The target was a SWIM-type domain-containing protein from Nitrososphaerota: MRYTRTQNTINVILRKGVKLHLFKPSNRRIWTIVGRNNEYWVDPENNFCSCKDYYFQTLSGKEKCYHLRIIDIAKRKKLIDSIEFSDDEYTIFLKALISDIYFSTTR

The starting binder was a nanobody (VHH): QVQLQESGGGLVQPGGSLRLSCAASGFTVSSYSMSWVRQAPGEGREWVSSIASVSGNTYYADSVKGRFTIARDNVKNTLYLLMDSLKSDDTAVYYCARADARRFEISWGQGTQVTVSS

Predicted starting complex, target first:
């Protein structure tokens, strides 16, 4: 079954697919969005997303990719699934996320 | 069932060398980002080194660059940390960790003690 872009955005937000991983006590953040077959790493502070649409649209300066826009909407609606971690776990997760992005891009 | 078993720690003089091993079962080490993390007495855990799942790219904390080497043996399903030029500041319990980025879960071993003392 295919959904429109608007319907897919609503479904992701309602499923609490916008996740904030908050690392204490520094309050550093890792944002992810649960996709159909993937989970995307997003950094809204630095206007970054690990998806292909970011590569073609956001880097060219045209507009935010779909996942960056989803985070904006989820913030306004206060529909973010927030999970806390210790700061000593931050680098371990960051290195794991980098590994996932590298694997995806080399295929 | 995921299991991580560290070994190879011990007492060593400054400037000495050790090789830590982490035998893994219940998963394939090359399928996950694997890390070494250490904890000195009275301190929080400090990330030491990681090796990426597929690429095998390695990463090191500034405090250990040039002295430590992370490696894996996919046949033995074992992670290693080769430690050279050890300093008293390296004294800590060293843990092997598996990171699952999709579940945001870390699996930890029980740790092995490294003591650098003259």
């Amino acid at each position: 079954m295919r959904y429109t872009r608007t319907q897919n955005t609503i479904n992701v937000i309602l499923r609490k697919g916008v996740k904030l991983h908050l690392f204490k006590p520094s309050n550093r953040r890792i944002w992810t969005i649960v996709g159909r077959n993937n989970e995307y790493w997003v950094d809204p502070e630095n206007n970054f997303c690990s998806c292909k649409d970011y590569y073609f649209q956001t880097l060219s300066g045209k507009e935010k990719c779909y996942h960056l826009r989803i985070i904006d909407i989820a913030k306004r609606k206060k529909l973010i699934d927030s999970i806390e971690f210790s700061d000593d776990e931050y680098t371990i997760f960051l290195k794991a996320l980098i590994s996932d992005i590298y694997f995806s891009t080399t295929r | 069932q995921v299991q991580l078993q560290e070994s190879g720690g011990g007492l060593v003089q400054p400037g000495g060398s050790l090789r830590l091993s982490c035998a893994a079962s219940g998963f394939t080490v090359s399928s996950y980002s694997m890390s070494w993390v250490r904890q000195a007495p009275g301190e929080g855990r400090e990330w030491v080194s990681s090796i990426a799942s597929v690429s095998g790219n390695t990463y090191y904390a500034d405090s250990v660059k040039g002295r430590f080497t992370i490696a894996r043996d996919n046949v033995k399903n074992t992670l290693y940390l080769l430690m050279d030029s050890l300093k008293s500041d390296d004294t800590a319990v060293y843990y092997c960790a598996r990171a699952d980025a999709r579940r945001f879960e870390i699996s930890w071993g029980q740790g092995t003690q490294v003591t650098v003392s003259s």

The site centred on a helical stretch of the target, from D88 to F103, and on neighbouring strands. Binder framework residues V37, R45, W47 and W108 met target D88, T91, I92 and K95, while CDR2 lay along K95, S99 and F103. CDR3 covered the target's hydrophobic I92, F93, A96 and L97 and reached the strands at H21 and F85.

Residues are numbered sequentially along each chain, not by an antibody scheme. Each step made substitutions in the best binder so far, called the reference, and was compared with it. All structures and binding effects, however plausible, were computed and not measured.

## Step 1: S55L+A101V

Binder S55 in CDR2 had no stable partner, while A101 in CDR3 rested on target A96 and L97. The pair was predicted to be neutral and was not kept. L55 reached target Y102 and V101 added target D100, so extra contact alone did not raise the ranking.

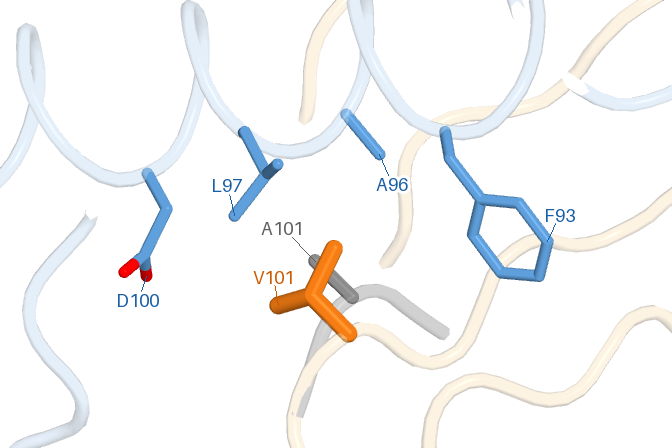
A101V is shown with the old side chain in gray, the new in orange, and target F93, A96, L97 and D100 in blue. The close-ups each come from a single predicted structure, whose polar contacts are dashed; the discussion ignores those that don't recur across predictions.

## Step 2: A52Q

A52 in CDR2 only grazed target S99. With glutamine there, the design ranked lower. It could not be placed reliably on the target, possibly because a long polar side chain lacked room beside the helix.

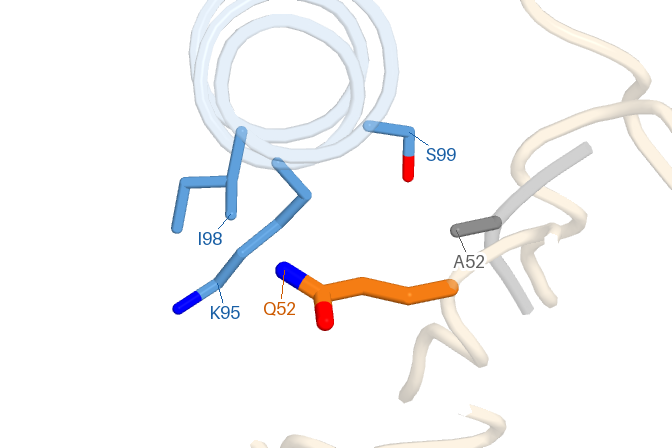
A52Q is shown with target K95, I98 and S99.

## Step 3: A101H

Histidine replaced the CDR3 alanine lying against target A96 and L97. The substitution was expected to hurt, and no dependable pose emerged. A bulky, polar ring probably suited this hydrophobic patch poorly.

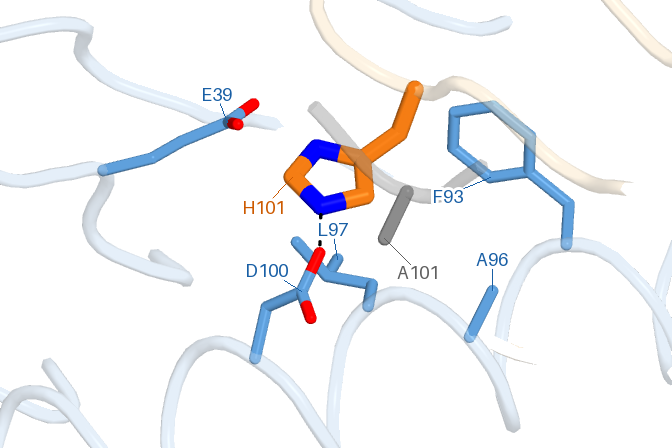
A101H appears beside target F93, A96, L97 and D100.

## Step 4: S50V

S50 in CDR2 sat against target K95. The valine variant underperformed in silico. Its binding mode was uncertain, but a branched, nonpolar group may have crowded the lysine where a small hydroxyl had fitted.

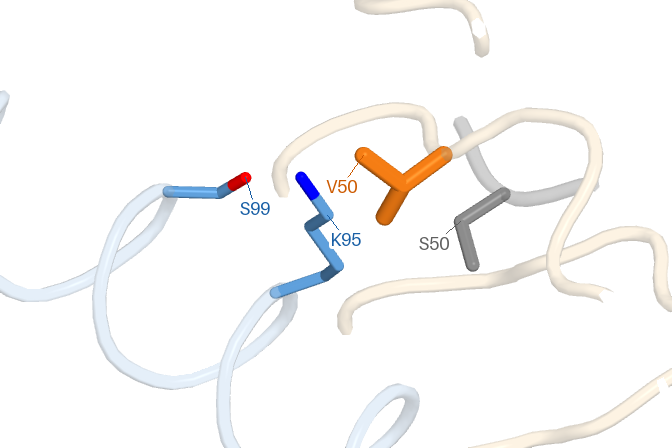
S50V is drawn with target K95 and S99.

## Step 5: F104R

F104 in CDR3 touched target H21, T32, F85 and F93. Arginine ranked higher, and this variant became the reference.

R104 formed a salt bridge with target D81 and hydrogen bonds to H21 and the backbones of L20 and D81, while lying against K19, H21 and I83. These strands apparently rewarded a long side chain ending in charged hydrogen-bond donors, which phenylalanine lacks. The gain came despite like charges near each other: binder R104 by target K19, and binder D100 by target D100. Target F93 also exchanged its contact with binder I106 for one with A101.

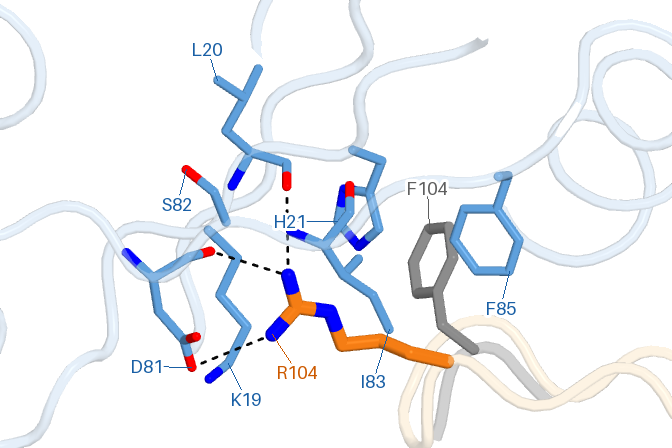
F104R is shown among target K19, L20, H21, D81 and I83.

## Step 6: S33Q+I106H

S33 in CDR1 touched target A96, and I106 in CDR3 lay against target F85, E89 and I92. The double variant ranked far worse and gave no trustworthy pose. Placing a polar ring in a largely hydrophobic contact was a plausible cause, although the two substitutions were not separated.

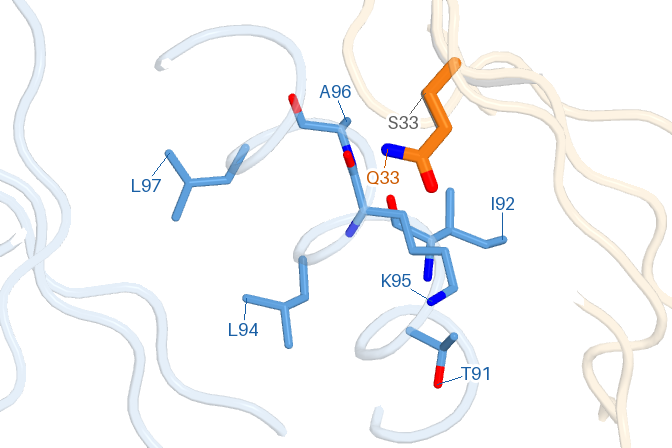
S33Q is shown near target I92, K95 and A96, with the variant laid onto the reference pose.

## Step 7: S33F

The same serine, beside target A96, was changed to phenylalanine. The ranking was essentially unchanged, and S33 stayed. The ring touched target K95, A96 and S99, and binder R104 and W108 gained hydrogen bonds. However, binder S50 and Y59 left target K95, and S53 lost a hydrogen bond to target S99, so gains and losses may have cancelled.

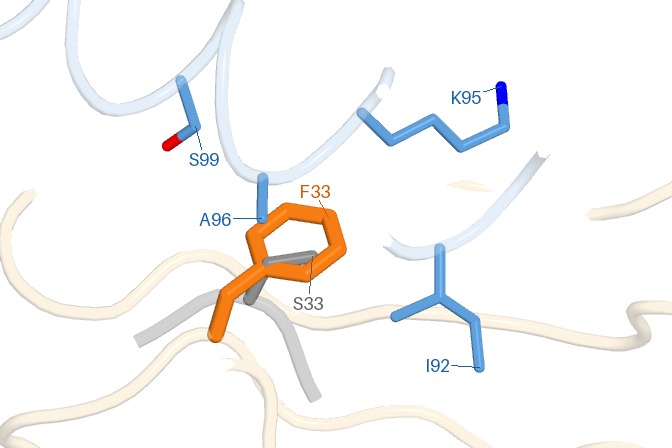
S33F appears with target I92, K95, A96 and S99.

## Step 8: Y59S

Y59 in CDR2 leaned on target K95. Serine was predicted to be neutral and was not adopted. It hydrogen-bonded to the same lysine, which perhaps compensated for the lost ring.

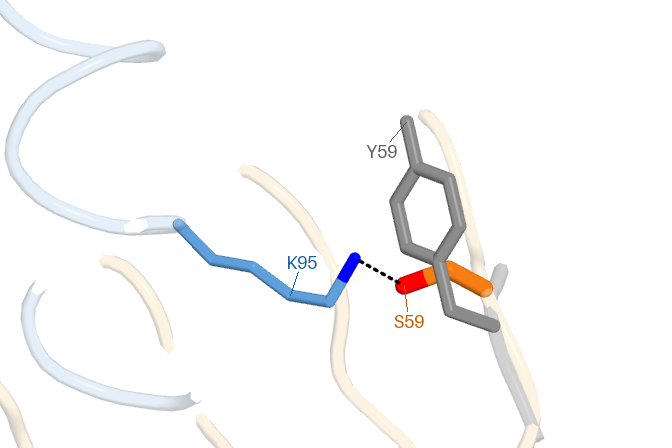
Y59S is drawn beside target K95.

## Step 9: Y59W

The tyrosine against target K95 was next exchanged for tryptophan. This variant outperformed the reference in silico and replaced it. W59 still touched K95, so the contacts did not explain the gain, though a broader ring may have covered the lysine's aliphatic stem better.

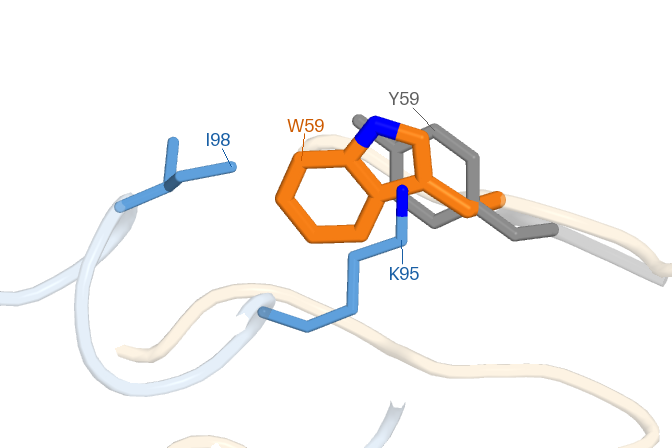
Y59W is shown with target K95 and I98.

## Step 10: R104M+I106K

Binder R104 held the polar network around target D81, and I106 contacted target F85, E89 and I92. Replacing both was predicted to be strongly deleterious, and the complex could not be modelled with confidence. Methionine cannot form arginine's salt bridge, and lysine would bring charge to a mostly nonpolar surface. Either could have been responsible.

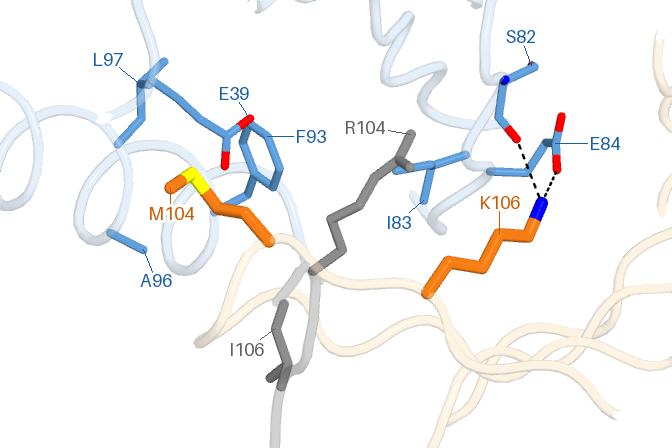
R104M+I106K is shown with target E39, I83, F93 and neighbouring residues.

## Step 11: V54G+A101V

V54 in CDR2 touched target F103, while A101 now met target F93, A96 and L97. The pair ranked better, and both substitutions were carried forward.

V101 kept alanine's partners, and G54 only brushed target T105. Nearby, binder A52 settled against target S99, and S55 moved from target Y102 to F103, hydrogen-bonding to its backbone. The two D100 residues were no longer close. Glycine may have let CDR2 reseat while valine filled the hydrophobic patch more fully. Neither could be credited alone, and A101V had been part of a neutral pair in step 1.

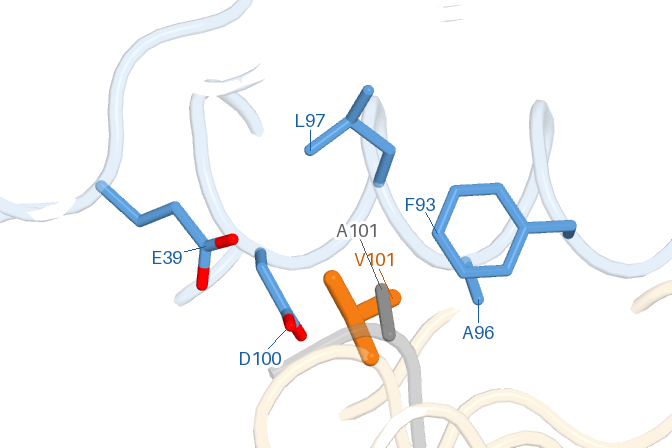
A101V appears with target E39, F93, A96, L97 and D100.

## Step 12: S55I

Binder S55 now lay against target F103 and bonded to its backbone. Isoleucine ranked about level with it and was not retained. I55 made no lasting contact, suggesting that the serine's interactions were dispensable.

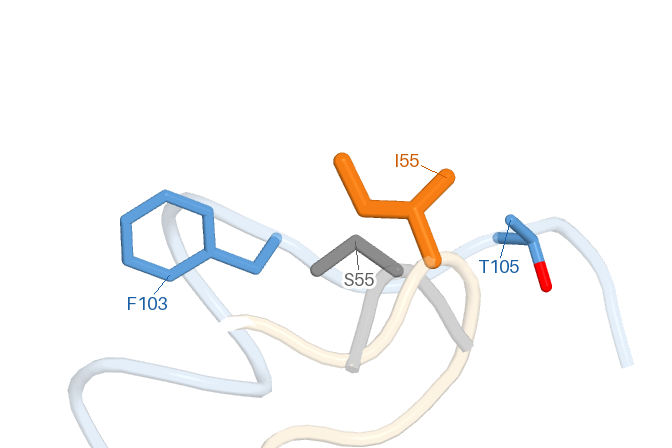
S55I is drawn with target F103 and T105.

## Step 13: N57D+I106P

N57 in CDR2 touched target F103, and I106 covered target F85, E89 and I92. This variant ranked far lower, with no reliable placement. Proline may have distorted CDR3, or aspartate may have been unfavourable beside an aromatic ring.

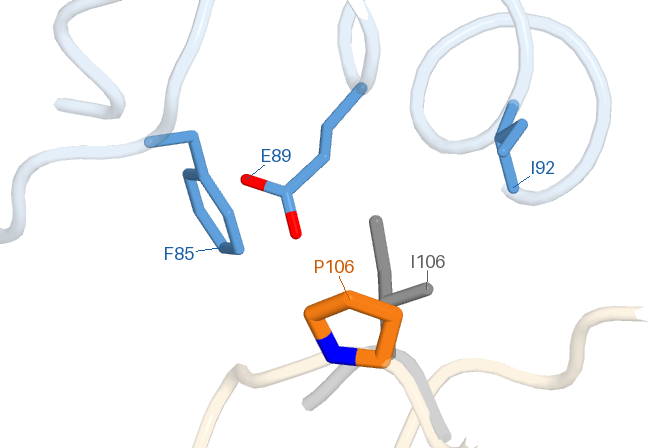
I106P is shown with target F85, E89 and I92, the variant being superposed on the reference pose.

## Step 14: N57P+A99F

Binder N57 rested on target F103, while binder A99 in CDR3 scarcely reached target I92 and A96. Together the substitutions were expected to hurt. P57 kept its partner, F99 contacted target F85, I92, F93 and A96, and R104 gained a salt bridge to target E39. Binder S55 and W59 lost target F103, although S53 bonded to its backbone. The added bulk or the rigid proline may have shifted CDR2 unfavourably.

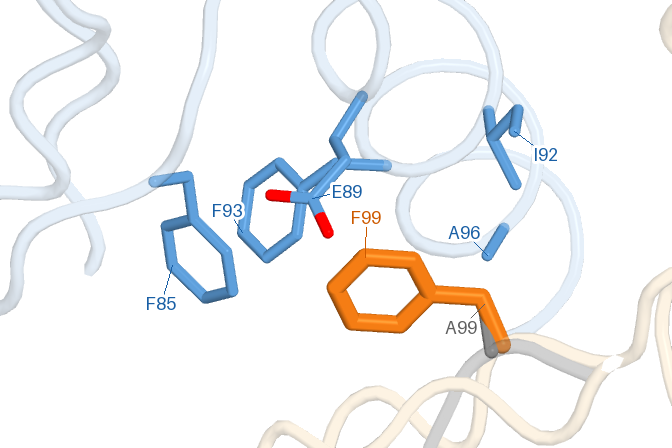
A99F is shown among target F85, E89, I92, F93 and A96.

## Step 15: W59Y

In the current reference, W59 spanned target K95, I98 and F103. Restoring tyrosine ranked worse. Y59 made only marginal contact with K95, and binder S55 and N57 lost target F103. In agreement with step 9, the larger ring was preferred, perhaps because it held CDR2 against the helix.

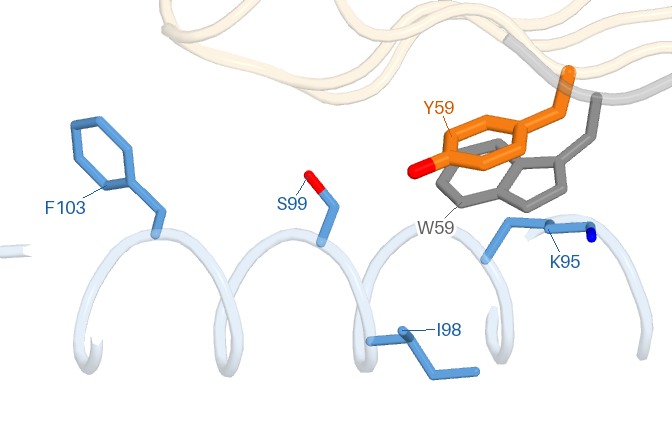
W59Y appears with target K95, I98, S99 and F103.

## Step 16: S50D+R104W

Binder S50 adjoined target K95, and R104 bonded to target L20, H21 and D81. The variant underperformed severely in silico and had no convincing pose. Tryptophan could not have reproduced arginine's network, and aspartate may have been too enclosed to profit from the nearby lysine. Their separate costs remained unknown.

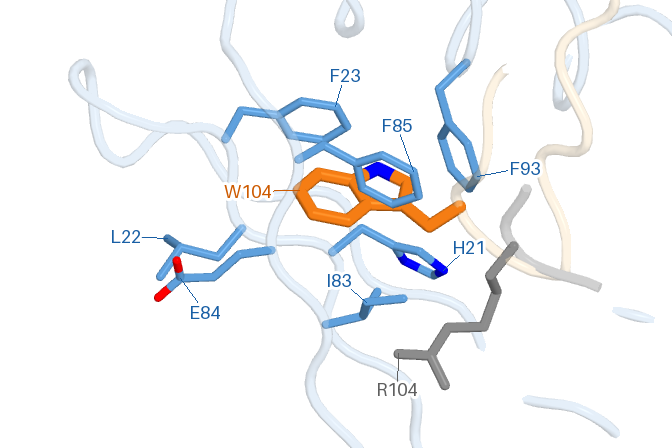
R104W is shown near target H21, I83, F85 and F93, with the variant overlaid on the reference pose.

## Step 17: W59Y+V101L

W59 contacted target K95, I98 and F103, and V101 sat on target F93, A96 and L97. The combination was predicted to be deleterious. Y59 retained only K95, L101 added target D100, and binder S53 and S55 lost their hydrogen bonds to target S99 and F103. Since W59Y alone also ranked lower, leucine could not be assigned the blame.

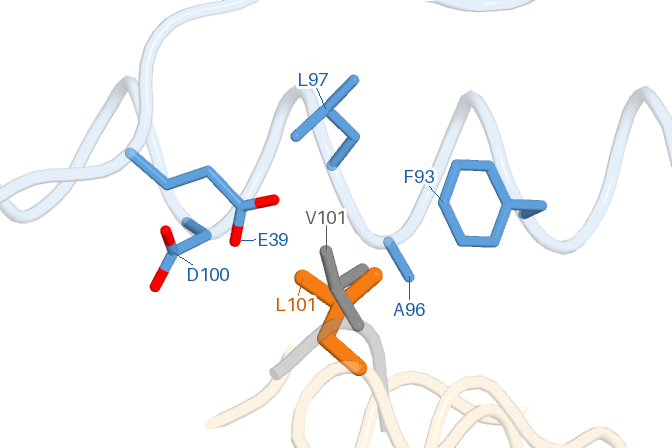
V101L is drawn with target F93, A96, L97 and D100.

## The resulting design and the target's preferences

The best design was that of step 11, carrying V54G+Y59W+A101V+F104R: QVQLQESGGGLVQPGGSLRLSCAASGFTVSSYSMSWVRQAPGEGREWVSSIASGSGNTWYADSVKGRFTIARDNVKNTLYLLMDSLKSDDTAVYYCARADVRRREISWGQGTQVTVSS

It ranked far higher than the start, and its interface was predicted with moderate confidence.

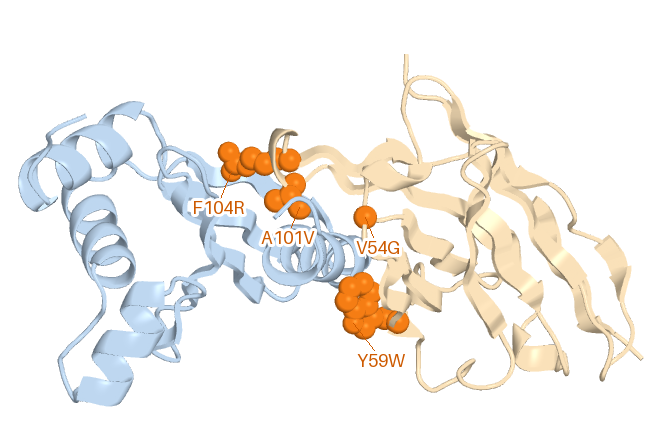
The whole complex is shown with the target in pale blue, the binder in pale orange, and side chains differing from the start as orange spheres.

The predictions favoured a binder that combined polar bonds to the target's strands with hydrophobic cover of its helix. Single substitutions supported arginine at binder position 104, facing target L20, H21 and D81, and tryptophan at 59, across target K95, I98 and F103. Between them, aliphatic V101 and I106 covered the surface around target I92, F93 and L97, alongside framework V37 and W108. Valine at 101 and glycine at 54 were supported only as a pair.

The predictions also favoured keeping binder S50 and A52 small, and avoiding histidine at 101. Every variant that replaced R104 or I106 ranked far lower, although each carried two substitutions. Larger hydrophobic side chains at binder positions 33 and 55 were tolerated without benefit, and added contacts were not in themselves a sign of better predicted binding.